# Side-chain mutations in a minibinder for ACP synthase

The starting design is a 66-residue minibinder that lays three helices against ACP synthase from Cyanobacteriota.

Target sequence: MLHQQIKGLGLDIIPIHRIARIVDRYDGETLNLIFTAKEIERCQSAKDSHQYYAICFATKEAVSKALGTGLVDIDWNDIEAEITPQSLIIHLYNQASYQAKKRDIQNWSANWCNWNQHILVQVIAL

Starting design: MTLLERRVLISTIAINAVMEAKAKGEPELIKKADIAFEILKPLNKEKADSPESPYDRLMRKLNGEN

Modelled complex:
């Protein structure tokens, strides 16, 4: 346990209002370019939907940093955040899944918090 | 300890300080969380020599759509 190899780190800090502007300005079809249908459904069901959208957005950015690829060859929707009361769960698809496998990433640890109207996301590739 | 491991440790400590301040709301913890938030900013910025952030690219496409 103490010698679990860390293969990547992604940190992202984003103002919630920046995401709120996107969510409030664009329709569901356009938002689906950025967020999966599951993410949209969960975020729209949440009490604080803008915060949940910001967590999803920051997670995609953080994972792309941890992979070292950015979101160039990986689609936004190849990375899906699932926010539960106790955890932040990362689901990878397609090219994102391929890049994680290529780097021998076996697991992800993800955390988030809200401070000063910003969402902070940390993802650790293990 | 590798550089990556050190960054994970520092960022974890900083995030935990924020979480504790949110949970307890005590003035000294809030002050510590503000310091932690400032520590996290340069760690976030360490990917700043990337050509264009994914956010900036997305906003350019959405606003200048072609």
């Amino acid at each position: 346990m103490l010698h679990q190899q860390i293969k990547g780190l992604g940190l992202d800090i984003i103002p919630i209002h920046r995401i709120a502007r996107i969510v409030d300005r664009y329709d569901g079809e356009t938002l689906n370019l950025i967020f999966t249908a599951k993410e949209i459904e969960r975020c729209q069901s949440a009490k604080d939907s803008h915060q949940y959208y910001a967590i999803c957005f920051a997670t995609k950015e953080a994972v792309s940093k941890a992979l070292g690829t950015g979101l160039v060859d990986i689609d936004w929707n190849d990375i899906e955040a699932e926010i539960t009361p106790q955890s932040l769960i990362i689901h990878l698809y397609n090219q994102a899944s391929y890049q994680a496998k290529k780097r021998d990433i076996q697991n992800w640890s993800a955390n988030w918090c809200n401070w000063n109207q910003h969402i902070l996301v940390q993802v650790i590739a293990l | 300890m590798t550089l990556l491991e050190r960054r994970v440790l520092i960022s974890t400590i900083a995030i935990n300080a924020v979480m504790e301040a949110k949970a307890k709301g005590e003035p000294e913890l809030i002050k510590k969380a503000d310091i932690a938030f400032e520590i996290l900013k340069p760690l976030n910025k360490e990917k700043a020599d990337s050509p264009e952030s994914p956010y900036d690219r997305l906003m350019r496409k959405l606003n200048g759509e072609n």

Helix 1 runs along the target's strands, over Leu9, Leu11 and Gln122. Helix 2 reaches from target Trp115 to Lys65, and helix 3 rests on a helical patch around target Phe57 and Trp76. All structures and binding changes here are computed predictions, not observations.

Each step mutates the working design, the best binder so far. Residues belong to the binder unless marked as the target's.

## Tyrosine in place of Ser11, valine in place of Met59

Would this pair bind any differently from the starting design? Yes, far more weakly, by prediction.

Tyr11 on helix 1 reaches target Leu9 but gives up serine's hydrogen bond to target Gln122. On helix 3, the shorter Val59 only grazes target Ile22, where methionine rested. Either loss could matter, and neither mutation is kept.

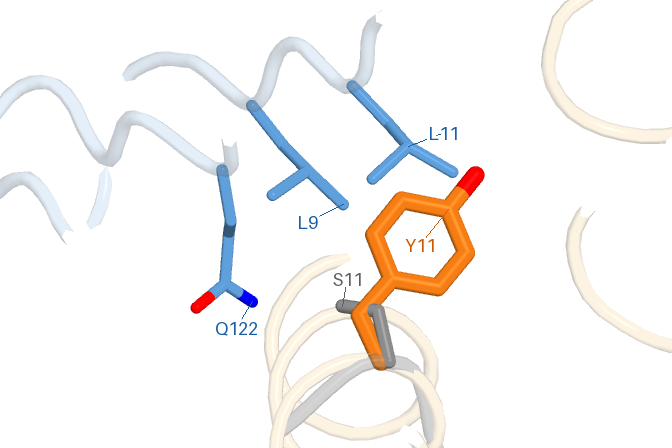
Tyrosine in place of Ser11 by target Leu9, Leu11 and Gln122, with the old side chain gray, the new orange and target residues blue. Here and below, any dashes link polar atoms that lie close in one sampled model; the text counts only contacts that most of the models share.

## Glutamate in place of Pro54, threonine in place of Tyr55

Would you agree or disagree that this variant beats the working design? Disagree; it is predicted to bind worse.

On helix 3, Pro54 lies against target Leu71 and Trp76, while Tyr55 meets target Arg18 and Phe57 and hydrogen-bonds through its backbone to target Glu61. Both replacements hardly reach the surface, and a new salt bridge from Glu46 to target Lys65 apparently cannot compensate. Both are dropped.

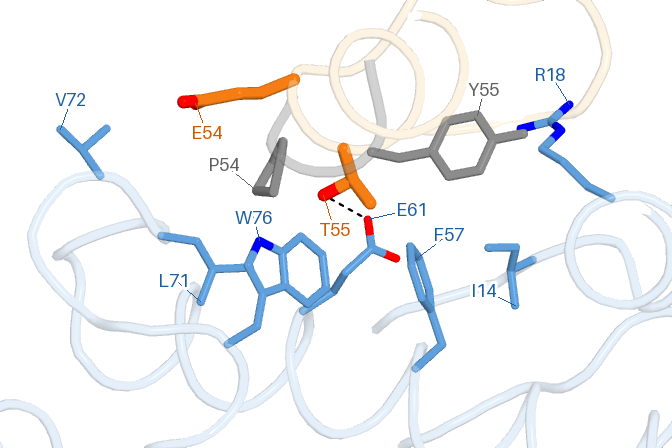
Glutamate in place of Pro54 and threonine in place of Tyr55, by target Arg18, Phe57, Leu71 and Trp76.

## Phenylalanine in place of Leu43, glutamate in place of Lys47

Does this variant hold the target as well as before? Yes, about as well, in the model.

On helix 2, Phe43 keeps target Leu11 and adds target Leu9. Glu47 settles against target Lys65, which lysine only brushed, while Asn44 leaves target Asp12. These shifts may offset one another, and the working design stands.

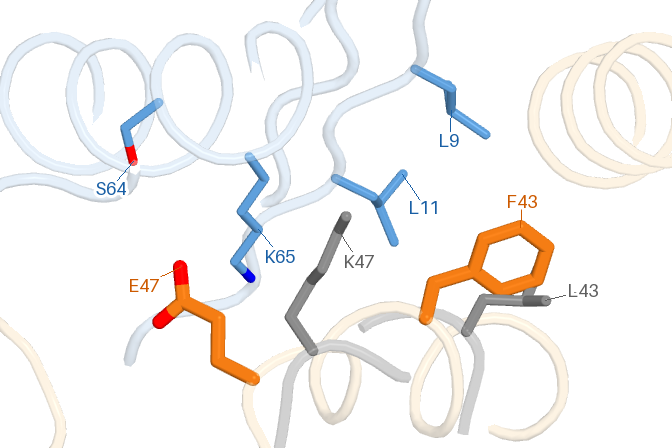
Phenylalanine in place of Leu43 and glutamate in place of Lys47, by target Leu9, Leu11 and Lys65.

## Valine in place of Tyr55, aspartate in place of Asn63

Do these mutations reduce the binder's hold? Yes, the predicted hold is reduced.

Val55 keeps target Phe57 but loses target Arg18 and Glu61. Asp63, late in helix 3, trades hydrogen bonds to target Arg25 and Tyr26 for a salt bridge with that arginine. Losing the broad tyrosine ring may be the cost, though the pairing leaves this open. Neither is kept.

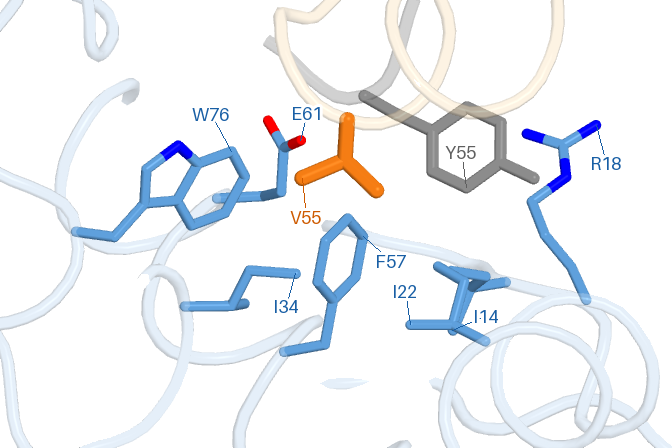
Valine in place of Tyr55, by target Arg18, Phe57 and Glu61.

## Isoleucine in place of Leu4

Would this mutation change binding? No, the prediction is essentially the same.

Ile4 on helix 1 still covers target Ile6, Gly8 and Leu9, though not target Lys7. The site seems to accept either hydrophobic isomer. Leucine stays.

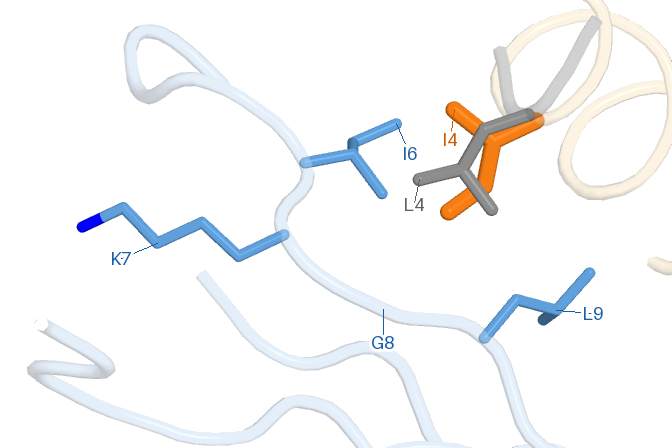
Isoleucine in place of Leu4, by target Ile6, Lys7, Gly8 and Leu9.

## Isoleucine in place of Ser11

Would you agree or disagree that this makes a better binder? Agree; it is predicted to bind better.

Serine touches target Leu11 and hydrogen-bonds to target Gln122. Isoleucine fits against both and adds target Leu9, while the backbone of Val8 picks up a bond to that glutamine. A nonpolar side chain plausibly suits the two leucines better. Ile11 joins the working design.

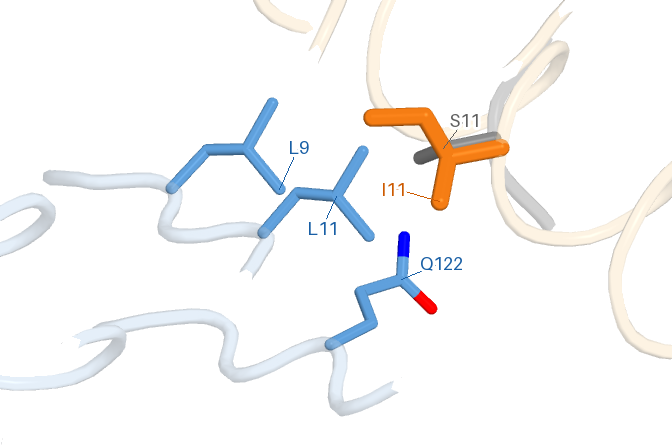
Isoleucine in place of Ser11, by target Leu9, Leu11 and Gln122.

## Isoleucine in place of Tyr55

Does this variant hold on as well as before? No, it is modelled to hold less well.

Isoleucine meets target Arg18 and Phe57 as tyrosine does, and Asp56 even gains a salt bridge to that arginine. The contacts do not explain the decline, but this lone mutation suggests that tyrosine itself matters. Tyr55 remains.

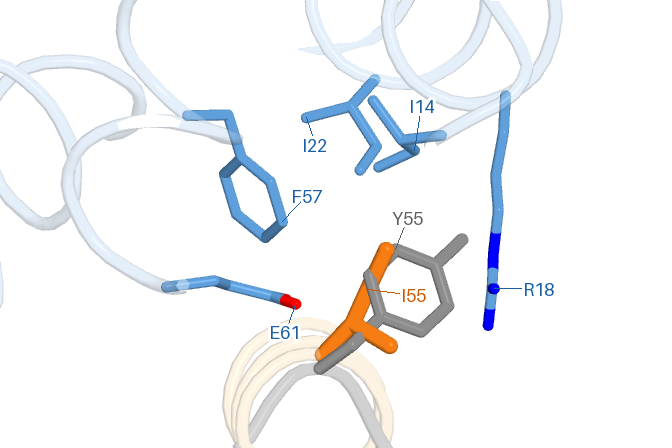
Isoleucine in place of Tyr55, by target Arg18 and Phe57.

## Isoleucine in place of Glu46

Does this mutation loosen the hold? Yes, the computed hold is weaker.

Ile46 on helix 2 lies against target Lys65, which glutamate only skimmed, but removes a negative charge near that lysine. Arg7 also leaves target Leu9, and Pro54 leaves target Leu71. Those costs may outweigh the closer fit. Glu46 stays.

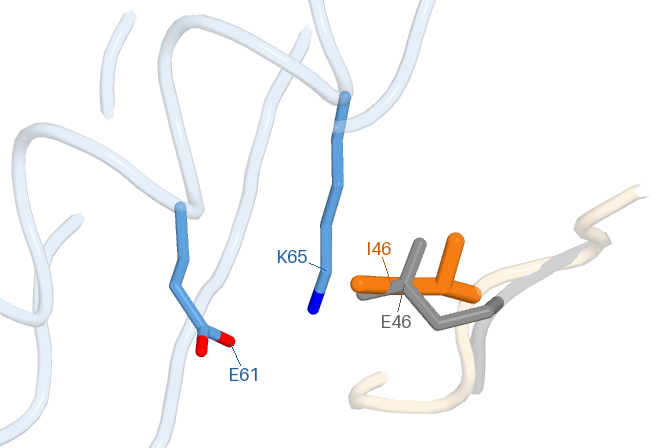
Isoleucine in place of Glu46, by target Glu61 and Lys65.

## Leucine in place of Arg7

Would leucine here bind any differently? No, essentially no differently, by prediction.

Both side chains reach from helix 1 to target Leu9, so arginine's carbon stem may already supply what leucine offers. Arg7 is retained.

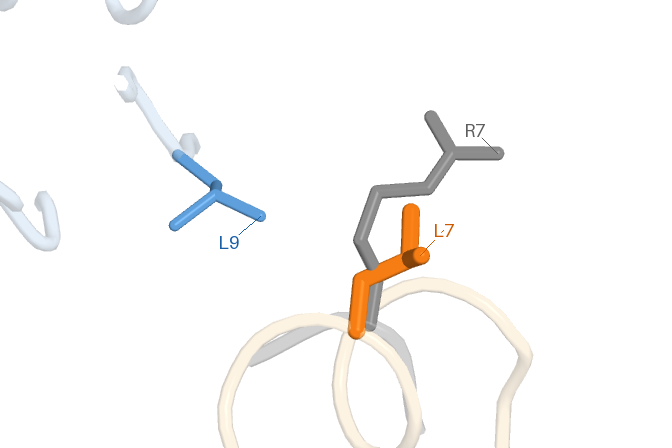
Leucine in place of Arg7, by target Leu9.

## Tyrosine in place of Leu40, alanine in place of Leu58

Would you agree or disagree that this pair improves binding? Disagree; predicted binding is far worse.

Leu40 on helix 2 touches target Leu120. Tyrosine adds target Leu11 and Ile13, plus a hydrogen bond to the backbone of target Val121. On helix 3, Ala58 loses target Ile34, and Pro54 shifts off target Leu71 and Trp76. The ring may crowd the strands despite its added contacts, but neither mutation is isolated. Both are dropped.

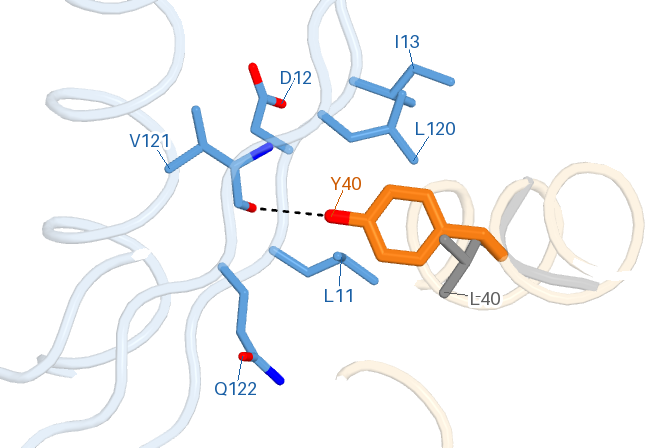
Tyrosine in place of Leu40, by target Leu11, Ile13, Leu120 and Val121.

## Glycine in place of Ala33, methionine in place of Asp34

Does this variant keep as good a grip? No, its expected grip is weaker.

Ala33 rests on target Trp115 and Asp34 hydrogen-bonds to it. Their replacements scarcely meet the ring, and Ile30 loses it too. Glycine's flexibility may also unsettle helix 2. Neither is carried forward.

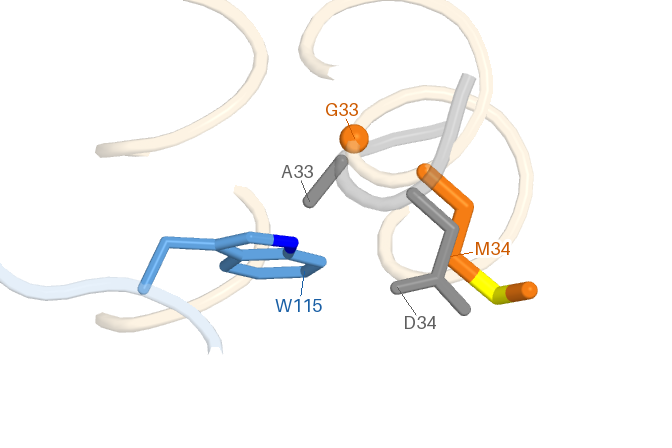
Glycine in place of Ala33 and methionine in place of Asp34, by target Trp115.

## Leucine in place of Thr12, methionine in place of Arg57

Do these mutations reduce the hold? Yes, in the model they do.

Thr12 on helix 1 hydrogen-bonds to target Gln122, and Arg57 on helix 3 to the backbone of target Leu71. The nonpolar replacements lose both bonds and make only glancing contact, probably a poor exchange. Both are set aside.

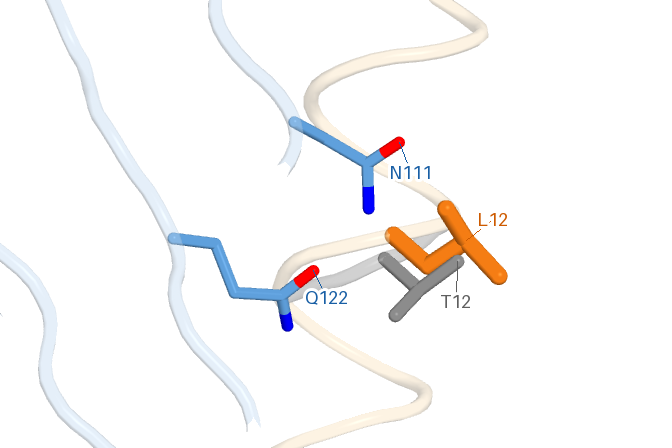
Leucine in place of Thr12, by target Asn111 and Gln122.

## Isoleucine in place of Leu43, threonine in place of Asn44

Would this pair bind any differently? Yes, it is predicted to bind more weakly.

Ile43 sits more closely on target Leu11, and Thr44 still touches target Asp12 and Ile13. However, asparagine's hydrogen bonds to target Lys65 and the backbone of target Ile13 vanish, perhaps because threonine lacks the amide's reach. Neither is kept.

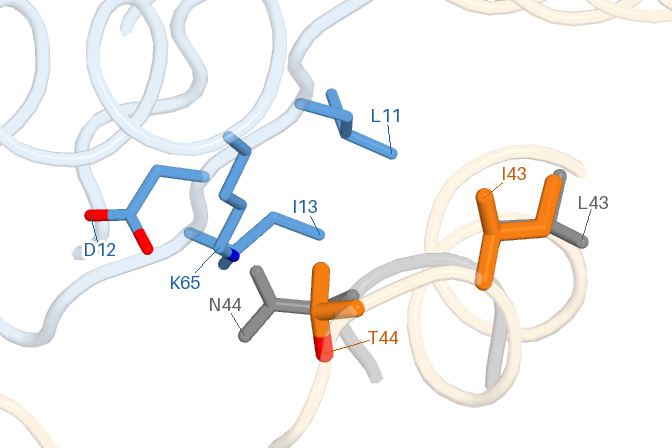
Isoleucine in place of Leu43 and threonine in place of Asn44, by target Leu11, Asp12, Ile13 and Lys65.

## Leucine in place of Lys47, alanine in place of Leu58

Would you agree or disagree that this variant beats the working design? Agree; its computed binding is better.

Lys47 has no steady partner, whereas leucine brushes target Leu9, Leu11 and Lys65. Ala58 gives up target Ile34 but keeps target Phe57 and Trp76. Nearby, Pro54 gains target Phe57 and Glu61, and Met59 gains target Tyr26. Alanine may let helix 3 settle differently, yet it also accompanies the large predicted decline with Tyr40, so it cannot take sole credit. Both mutations are carried forward.

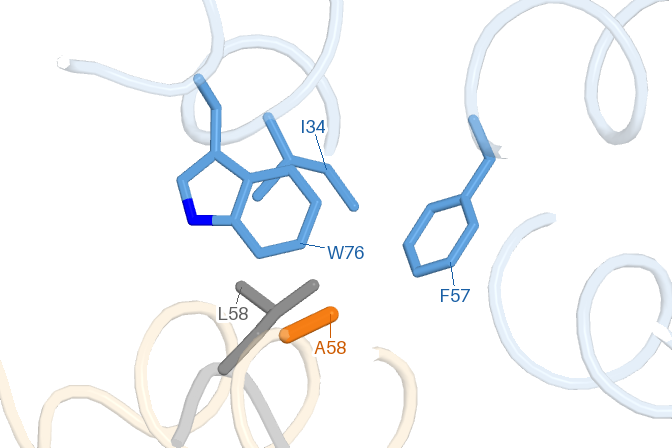
Alanine in place of Leu58, by target Ile34, Phe57 and Trp76.

## Methionine in place of Ile15, leucine in place of Asp49

Does this variant hold on as well as before? Yes, and even better, by prediction.

Ile15 on helix 1 touches target Cys113, while the longer, flexible methionine also spreads over target Asn111, Trp112, Leu120 and Gln122. In the binder's loop, Leu49 trades a hydrogen bond to the backbone of target Gly70 for a seat on target Lys65, Gly68 and Thr69. Either gain in coverage could be responsible. Both enter the working design.

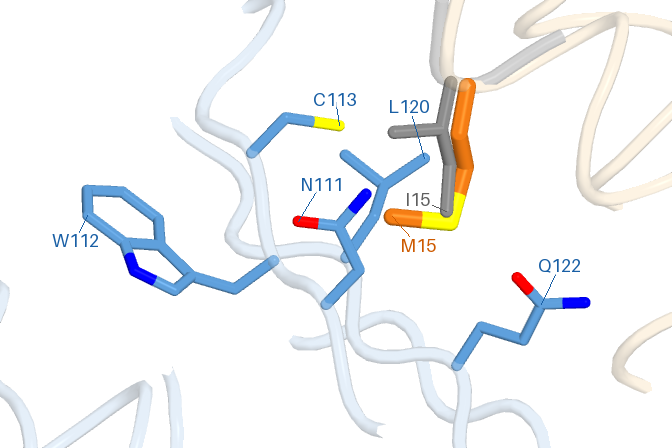
Methionine in place of Ile15, by target Asn111, Trp112, Cys113, Leu120 and Gln122.

## Phenylalanine in place of Ile11

Does this mutation reduce the hold? Yes, the predicted hold falls sharply.

Phenylalanine keeps target Leu9 and Leu11, but both it and Met15 lose target Gln122. Tyrosine here also loses that glutamine, suggesting that an aromatic ring is too bulky for the site. Ile11 stays.

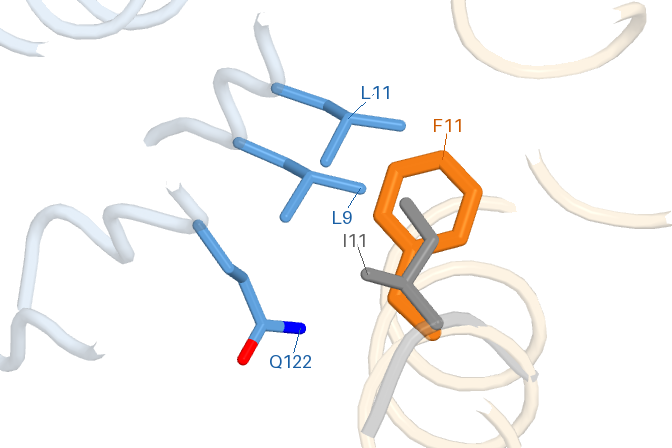
Phenylalanine in place of Ile11, by target Leu9, Leu11 and Gln122.

## Leucine in place of Ala33, leucine in place of Ala58

Would these leucines change binding? Yes, modelled binding is far weaker.

Leu33 still meets target Trp115, but Ala21 and Lys22 lose it, as though the larger side chain pries them away. Leu58 regains target Ile34, reversing part of an earlier favorable pair. The effects cannot be separated, and both alanines remain.

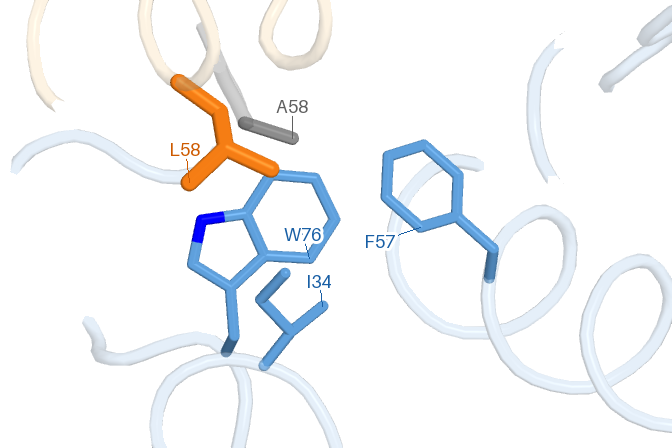
Leucine in place of Ala58, by target Ile34, Phe57 and Trp76.

## Tyrosine in place of Glu5, glutamate in place of Lys61

Would you agree or disagree that this pair binds better? Disagree; it is expected to bind worse.

Tyr5 on helix 1 turns a faint contact with target Ile6 into close packing and a bond to its backbone. On helix 3, Lys61 lies across target Leu33, Ile34 and Trp76 and forms a salt bridge with target Asp75. Glutamate offers only a hydrogen bond to that tryptophan, so the charge reversal is a plausible, unproven cause. Neither is kept.

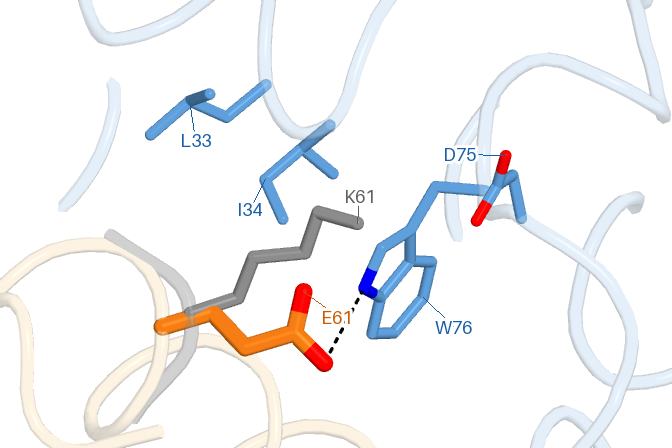
Glutamate in place of Lys61, by target Leu33, Ile34, Asp75 and Trp76.

## The resulting design

The best design carries Ile11, Met15, Leu47, Leu49 and Ala58. It is predicted to bind far better than the start, with a confidently modelled interface.

Final sequence: MTLLERRVLIITIAMNAVMEAKAKGEPELIKKADIAFEILKPLNKELALSPESPYDRAMRKLNGEN

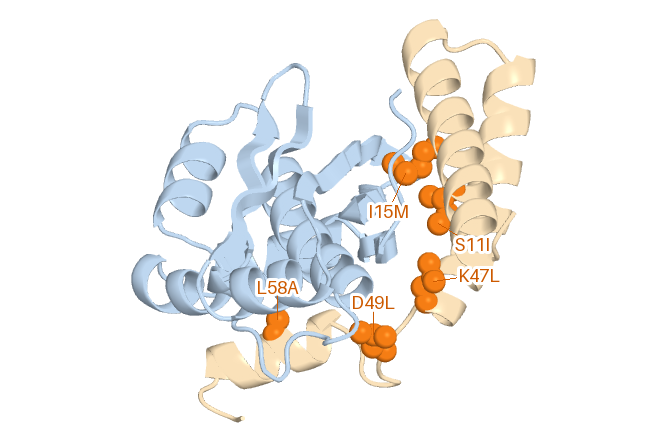
The whole final complex, with the target pale blue, the binder pale orange and side chains that differ from the start as orange spheres.

## What this target wants from a binder

Along the target's strands, the predictions favor nonaromatic hydrophobic side chains: isoleucine at binder position 11 and, as a pair with Leu49 in the loop, methionine at 15. Around target Trp115, they favor small Ala33 beside hydrogen-bonding Asp34. On the target's helical patch, they favor tyrosine at binder position 55, a long, positive side chain at 61, and alanine at 58 when paired with Leu47. The better designs also retain polar Thr12, Asn44 and Arg57, which in the final model bond to target Gln122, Lys65 and Glu61, respectively.

The predictions argue most directly against an aromatic ring at binder position 11 and isoleucine at 46 or 55. Paired mutations add less certain warnings against extra bulk at 33 or 40, a negative charge at 61, and giving up hydrogen bonds for loose nonpolar contact.